User: How does the starting design, a 70-residue minibinder, sit on its target, the ferredoxin subunit of a non-heme iron oxygenase from Alphaproteobacteria?

Target: MALTGNWVRVAAIDEIAAGSALGVTVGDLNLAIYHLDDGRVFCTDNICTHAFALLTDGWMEGTTIECPLHAGQFDVCTGKGLGAPIEEDLKSFPVRVEGGEIMVEIAN

Starting design: PSLRERRRMFLRGMRDYLKQKPDMSEAEVEETMREAERIVEGLSDEQLMLLAAFQRKNGSLDGFEEEYLQ

Folding the sequences together gives this model.
Amino acid sequence: MALTGNWVRVAAIDEIAAGSALGVTVGDLNLAIYHLDDGRVFCTDNICTHAFALLTDGWMEGTTIECPLHAGQFDVCTGKGLGAPIEEDLKSFPVRVEGGEIMVEIAN
Amino acid sequence: PSLRERRRMFLRGMRDYLKQKPDMSEAEVEETMREAERIVEGLSDEQLMLLAAFQRKNGSLDGFEEEYLQ
């Protein structure tokens, strides 16, 4: 099947160490790209929904990213907040890795 | 990170948040950020969270200092 969305190349996978995350800007969007230890790659908004902080300035362990300001935590695979103080989930974006390049679908 | 560095992180995130809003011009973002930079200089971590909640709820910093900072 041909790709039908607006797919944007955001980074090479080699730019992001396994177990790390990278902030990228696409237009006005600040996005977090997560490269997990098991090789999977995910993408969410980079701005913590609890406060104005960039998640890529925080800590990732396993599938959890922790906001640097107030220890708010999210599941990077889904964008779901993992309890107090988080009351709002992150928006997540579809990801494909093709030829070592990370592609993110910017919807509509 | 120091409190000074956390305030800087907050301001960086706030700018990107405001730039993503469809109803804010570049001039409005810069004016809001100029006000935020002044206000944030004296805030504790807890007060930074209150400022963020206030901005998200009201779409403006107007009234924050009067209601919260005495």

Expert: All structures and effects here come from a prediction model, and real binding may differ. The binder lays its first and third helices across a site made mostly of loops. Its Phe10, Met14, Tyr17, Ala52, Gln55 and Arg56 surround target Phe52, and Arg56 also hydrogen-bonds to the backbone of target Cys48. On one side, binder Arg6, Met9 and Met49 cover the target's Pro68 to His70 loop. Elsewhere, binder Arg12 forms a salt bridge with target Asp57, while binder Asp16 and Gln20 hydrogen-bond to target Asn30.

User: What does F10N+R12M+Q55D+R56K do in the first round?

Expert: The modelled interaction gets much weaker. Binder Phe10, Gln55 and Arg56 all border target Phe52, and Arg12 supplies the salt bridge. The variant has no reliable placement, so its contacts are unknown, but removing an aromatic ring and adding an acid plausibly leaves a poorer cover for Phe52.

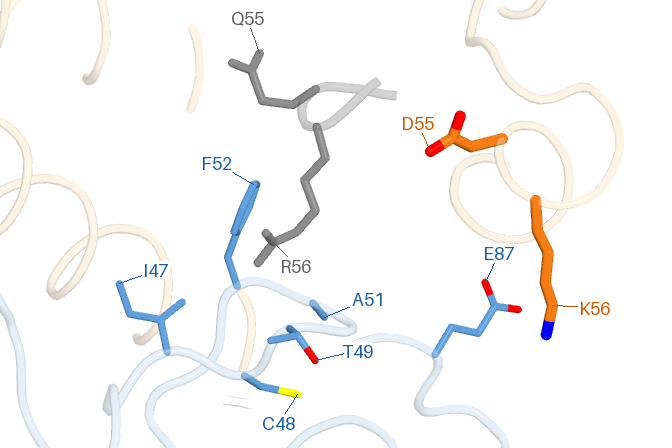
R56K and Q55D near target Cys48, Thr49 and Phe52, overlaid on the earlier pose, with old side chains gray, new ones orange and target residues blue. Throughout, dashed lines are the polar contacts of just the one model drawn; the description keeps to bonds found in a majority of the models.

User: What about M14D+K19S?

Expert: This is a large predicted loss, and the model cannot dock the variant with confidence. Binder Met14 lies against target Phe52, whereas Lys19 only grazes target Asp28. The likelier culprit is Asp14, since burying a charge beside a nonpolar ring is costly.

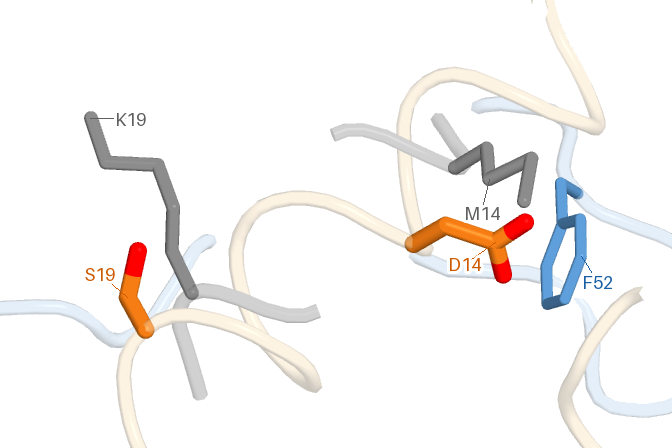
M14D and K19S with target Phe52, overlaid on the earlier pose.

User: And F10H+D45E?

Expert: The pair is predicted to weaken binding sharply, leaving the pose uncertain. Histidine keeps a ring at binder position 10, but a smaller, more polar one, which may suit target Phe52 less well. Binder Asp45 only brushes target His70, and the effect of lengthening it cannot be separated out.

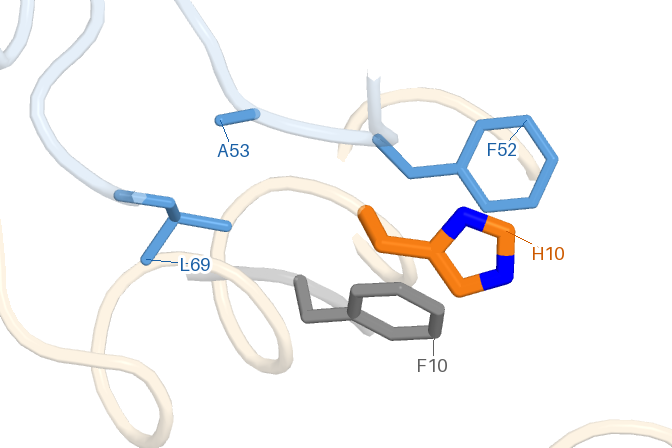
F10H among target Phe52, Ala53 and Leu69, overlaid on the earlier pose.

User: How does F10M+D16N fare?

Expert: The modelled interaction again gets far weaker, with no dependable pose. Methionine is hydrophobic but lacks the flat face that binder Phe10 offers target Phe52. Asparagine could in principle keep binder Asp16's hydrogen bond to target Asn30, though either mutation may contribute.

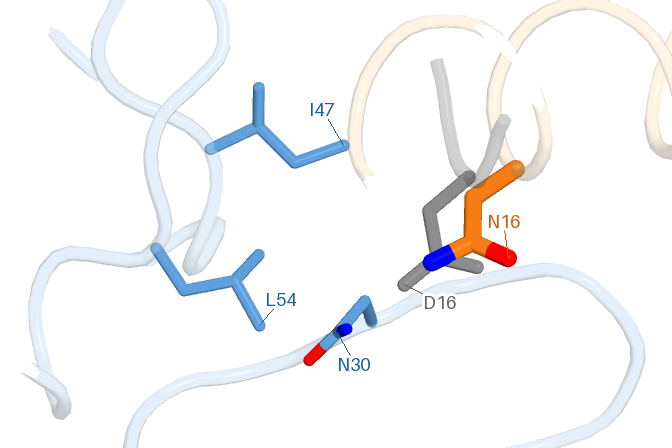
D16N near target Asn30, Ile47 and Leu54, overlaid on the earlier pose.

User: What happens with F10Y+Y17S+K19M+R56K?

Expert: A large predicted loss follows, and the binder's position becomes unclear. Its Phe10, Tyr17 and Arg56 all touch target Phe52. The mutations add a hydroxyl to the first, strip the ring from the second and shorten the third, which together may disrupt that enclosure. Binder Lys19 is peripheral.

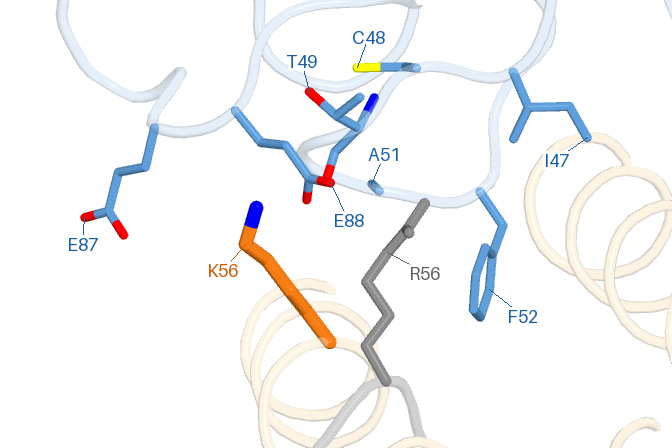
R56K near target Cys48, Thr49 and Phe52, overlaid on the earlier pose.

User: What does R12M+Q20R give?

Expert: It is predicted to weaken binding, though less severely than the earlier rounds. Methionine cannot reproduce binder Arg12's salt bridge to target Asp57, and arginine replaces the binder Gln20 that bonds to the backbone of target Asn30. Both could matter, but the pose is too uncertain to tell.

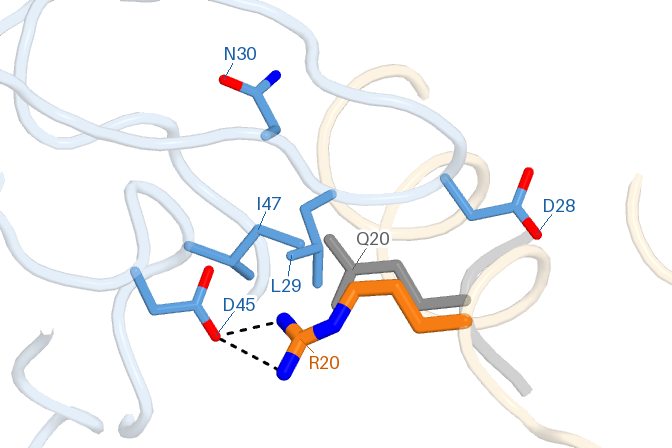
Q20R near target Asp28, Leu29 and Asn30.

User: And R6I+R12Q+K19Y+R56M?

Expert: The modelled interaction gets much weaker, and no trustworthy pose emerges. The binder gives up Arg6 against target Leu69, Arg12 paired with target Asp57, and Arg56 bonded to target Cys48. Gln12 has no charge and Met56 no side-chain hydrogen-bond donor, so lost polar anchors are a reasonable explanation.

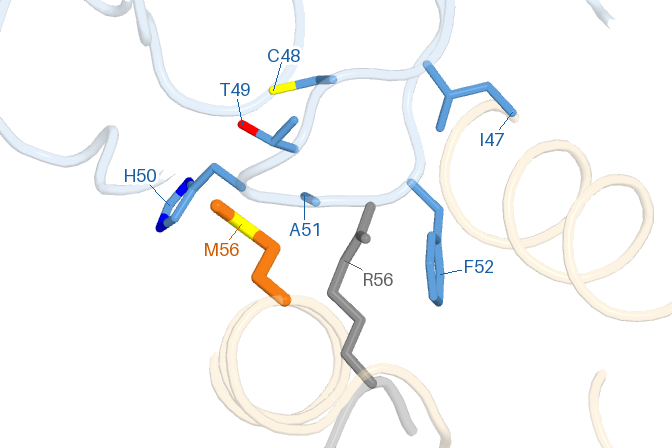
R56M near target Cys48, Thr49 and Phe52, overlaid on the earlier pose.

User: What comes of F10K+R12E?

Expert: It brings a steep predicted loss, without a credible placement. In the starting pose, binder Lys10 would put a charge beside target Phe52, and binder Glu12 would face the equally negative target Asp57. Both look unfavorable.

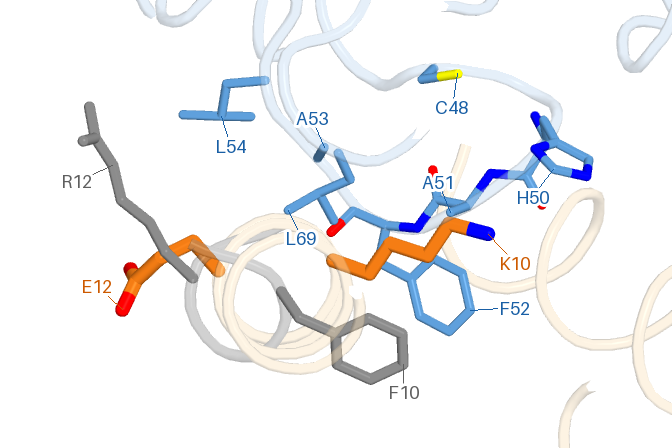
F10K and R12E near target Phe52, Leu54 and Leu69, overlaid on the earlier pose.

User: How about R6F+R56A?

Expert: These mutations are predicted to weaken binding greatly, and the docking is unresolved. Alanine cannot match binder Arg56's reach to target Cys48, Thr49 and Phe52. A rigid ring might also fit target Leu69 less well than the flexible binder Arg6.

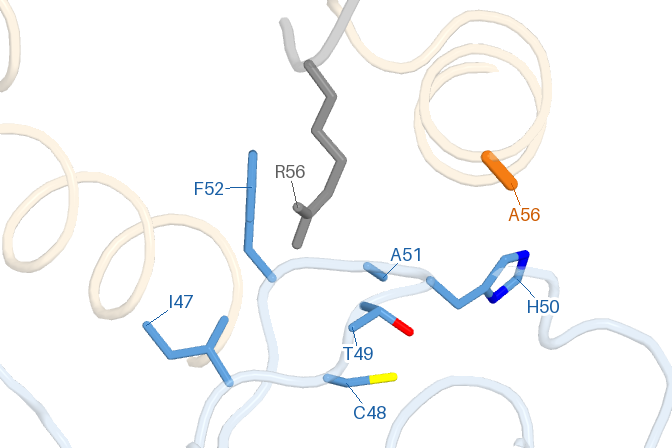
R56A near target Cys48, Thr49 and Phe52, overlaid on the earlier pose.

User: What does G13A+D16T do?

Expert: The modelled interaction gets stronger, making this the best design so far. Binder Gly13 hardly reaches the target, whereas Ala13 nestles against target Phe52, Ala53 and Leu54. Its methyl group probably fills a gap, and alanine also favors a helix. Binder Thr16 gives up the hydrogen bond to target Asn30 but stays against it and adds contact with target Ile47. Both mutations carry forward, and either could account for the gain.

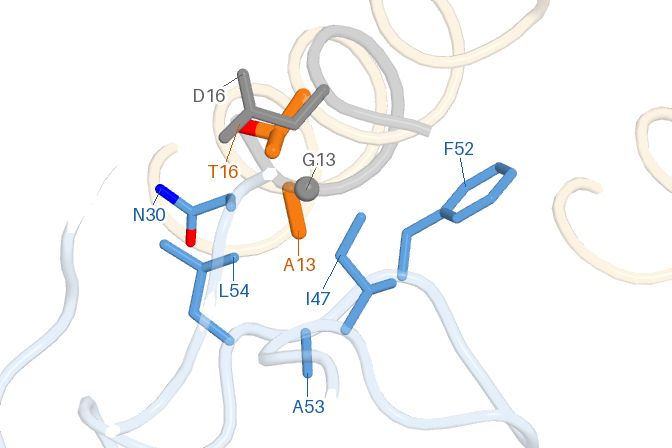
D16T and G13A with target Asn30, Ile47, Phe52, Ala53 and Leu54.

User: On that design, what about R12K+D45S+M49A+Q55Y?

Expert: This is a predicted gain, and all four join the best design so far. Binder Lys12 keeps the salt bridge to target Asp57, and Tyr55 offers a ring to target Phe52. Binder Ser45 hydrogen-bonds to target His70, which Asp45 only skims. Binder Ala49 retains target His50 but lets go of Ala51 and His70.

Meanwhile, binder Arg6 and Arg56 gain hydrogen bonds to the backbones of target Leu69 and Thr49 respectively, and binder Ala52 meets target Ala51. The smaller residue at 49 may let the helix settle closer, though no mutation is isolated.

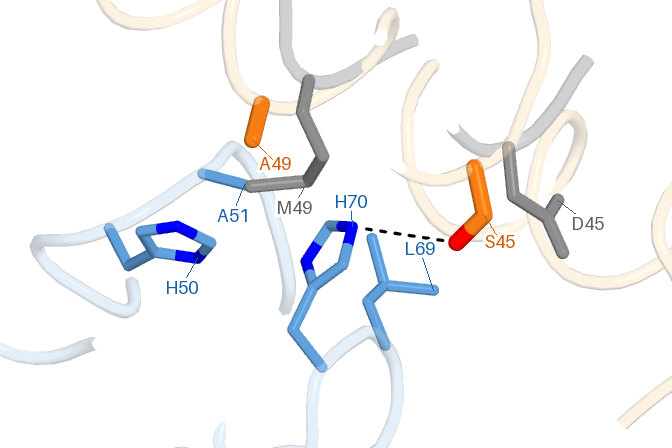
M49A and D45S with target His50, Ala51, Leu69 and His70.

User: What happens with Q20R+S45D+A49D+K57R?

Expert: The modelled interaction gets far weaker. Binder Arg20 trades contacts with target Leu29 and Asn30 for target Asp28 and a salt bridge to the target's Asp45. The binder's own Asp45 loses serine's hydrogen bonds to target His70, while binder Asp49 shifts from target His50 to bond with His70. Binder Arg6 loses its bond to target Leu69, and binder position 57 still makes no lasting contact. The new polar pairings apparently fail to repay what they displace.

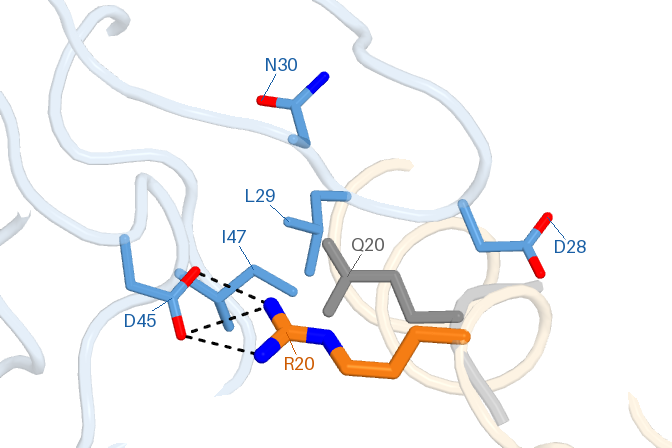
Q20R with target Asp28, Leu29, Asn30 and Asp45.

User: And A13G+T16L+A49M+Y55M?

Expert: The result is a large predicted loss. Binder Gly13 gives up alanine's snug fit, Leu16 loses target Ile47, and Met55 still touches target Phe52 but without a ring. Binder Met49 reaches more of the target, including Leu69 and His70, yet binder Ser45 loses a hydrogen bond to His70. Binder Tyr17 and Gln20 also slip off target Ile47 and Leu29. Added bulk at 16 and 49 may be holding the neighbors away.

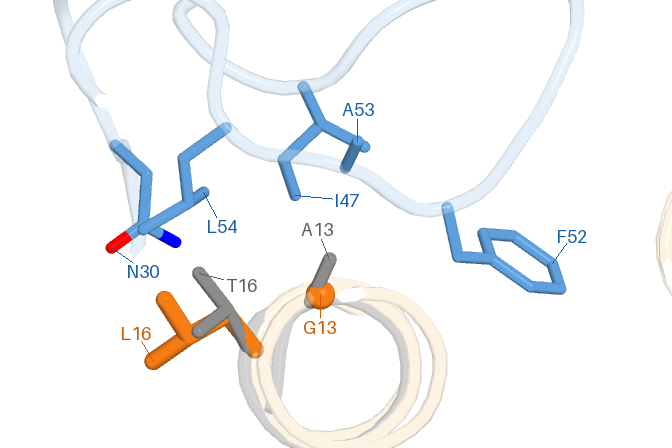
T16L and A13G with target Asn30, Ile47, Phe52, Ala53 and Leu54.

User: What does F10W+A49N do?

Expert: It is predicted to weaken binding heavily, and the model settles on no clear pose. Binder Phe10 now touches both Phe52 and Leu69 of the target, where tryptophan may be too large. Asn49 also adds polar bulk where binder Ala49 meets target His50.

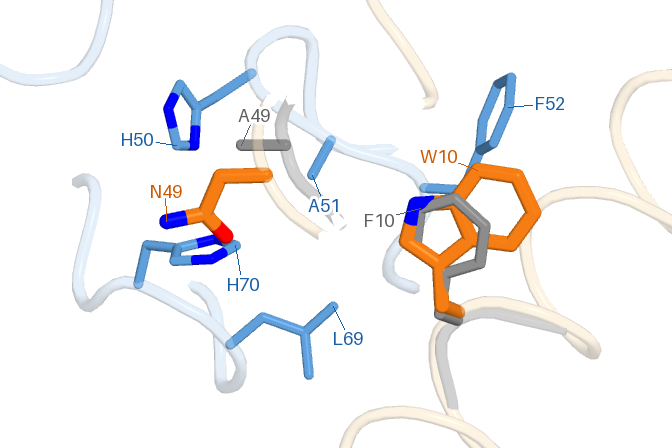
A49N and F10W near target His50, Phe52, Leu69 and His70, overlaid on the earlier pose.

User: How does L3E+S45N fare?

Expert: The modelled interaction gets stronger, and both mutations pass into the best design so far. Binder Asn45 keeps the backbone hydrogen bond to target His70, rests against that residue in place of serine's side-chain bond, and bonds to the backbone of target Leu69, which binder Arg6 releases. The longer amide seems well matched to this loop. Binder position 3 has no steady target contact either way, so contacts cannot explain any part Glu3 plays.

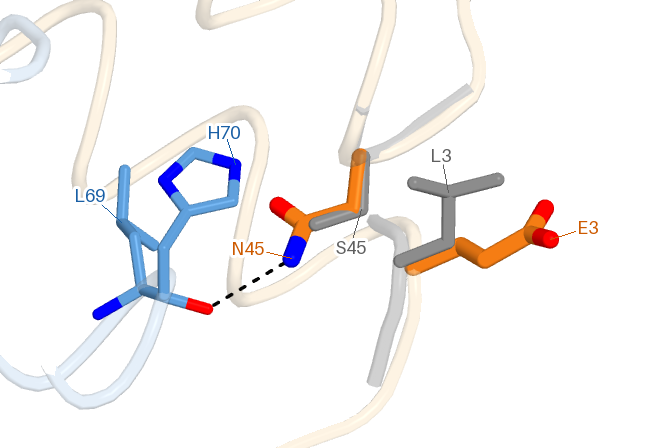
S45N and L3E with target Leu69 and His70.

User: What about P1S+N45Q+A49L+R56F?

Expert: A large predicted loss results, with no convincing pose. Phenylalanine cannot make binder Arg56's hydrogen bonds to target Cys48 and Thr49. Binder Gln45 may overshoot asparagine's fit at target Leu69, and Leu49 may crowd target His50 and His70. Binder Pro1 only grazes target Pro68.

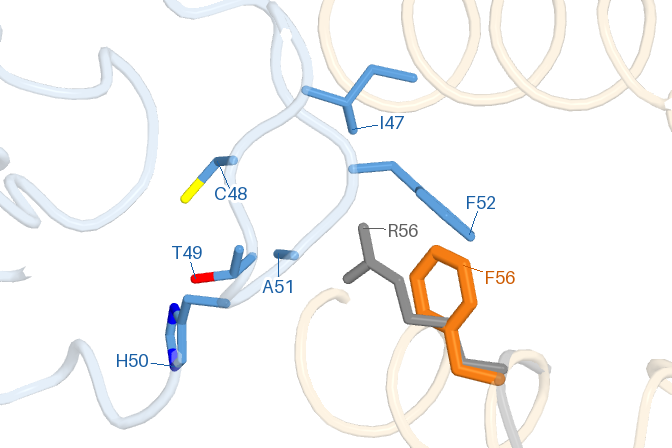
R56F near target Cys48, Thr49 and Phe52, overlaid on the earlier pose.

User: And Q20T+R56F?

Expert: These are predicted to weaken binding. Binder Phe56 still touches target Phe52 but loses arginine's bonds to the backbone of target Cys48 and Thr49. Binder Thr20 hydrogen-bonds to target Asp28 and Asn30, yet leaves Leu29 and the Asn30 backbone, while binder Thr16 loses target Asn30 and Ile47. Both ends of this patch appear to loosen.

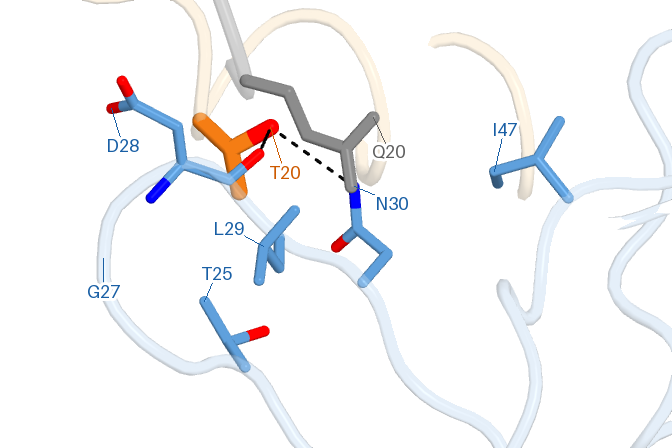
Q20T with target Asp28, Leu29 and Asn30.

User: Which design comes out best overall?

Expert: The one from the L3E+S45N round, which carries L3E+R12K+G13A+D16T+D45N+M49A+Q55Y relative to the start. Its interface is modelled with confidence, and its predicted binding is far stronger than the starting design's.

Final design: PSERERRRMFLKAMRTYLKQKPDMSEAEVEETMREAERIVEGLSNEQLALLAAFYRKNGSLDGFEEEYLQ

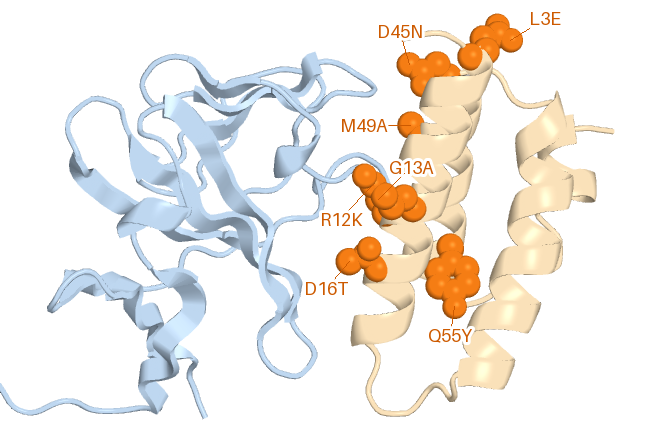
The final complex, with the target pale blue, the binder pale orange and side chains that differ from the start as orange spheres.

User: What does this target want from a binder?

Expert: The predictions favor a largely nonpolar enclosure for target Phe52, built from binder Phe10, Met14, Tyr17 and Tyr55, with small alanines at 13 and 52. Beside it, binder Met9 covers target Pro68 and Leu69, Thr16 meets target Ile47 and Leu54, and Ala49 leaves room near target His50.

Around the rim, they favor a positive charge at binder position 12 for target Asp57, and side chains that hydrogen-bond to the target's backbone: binder Gln20 to Asn30, Asn45 to Leu69, and Arg56 to Cys48 and Thr49.

They disfavor replacing binder Phe10 or Arg56, placing charges at 10 or 14, removing the positive charge at 12, and enlarging Ala49. Since every round combines mutations, these are patterns across designs, and the effect of each residue remains an inference.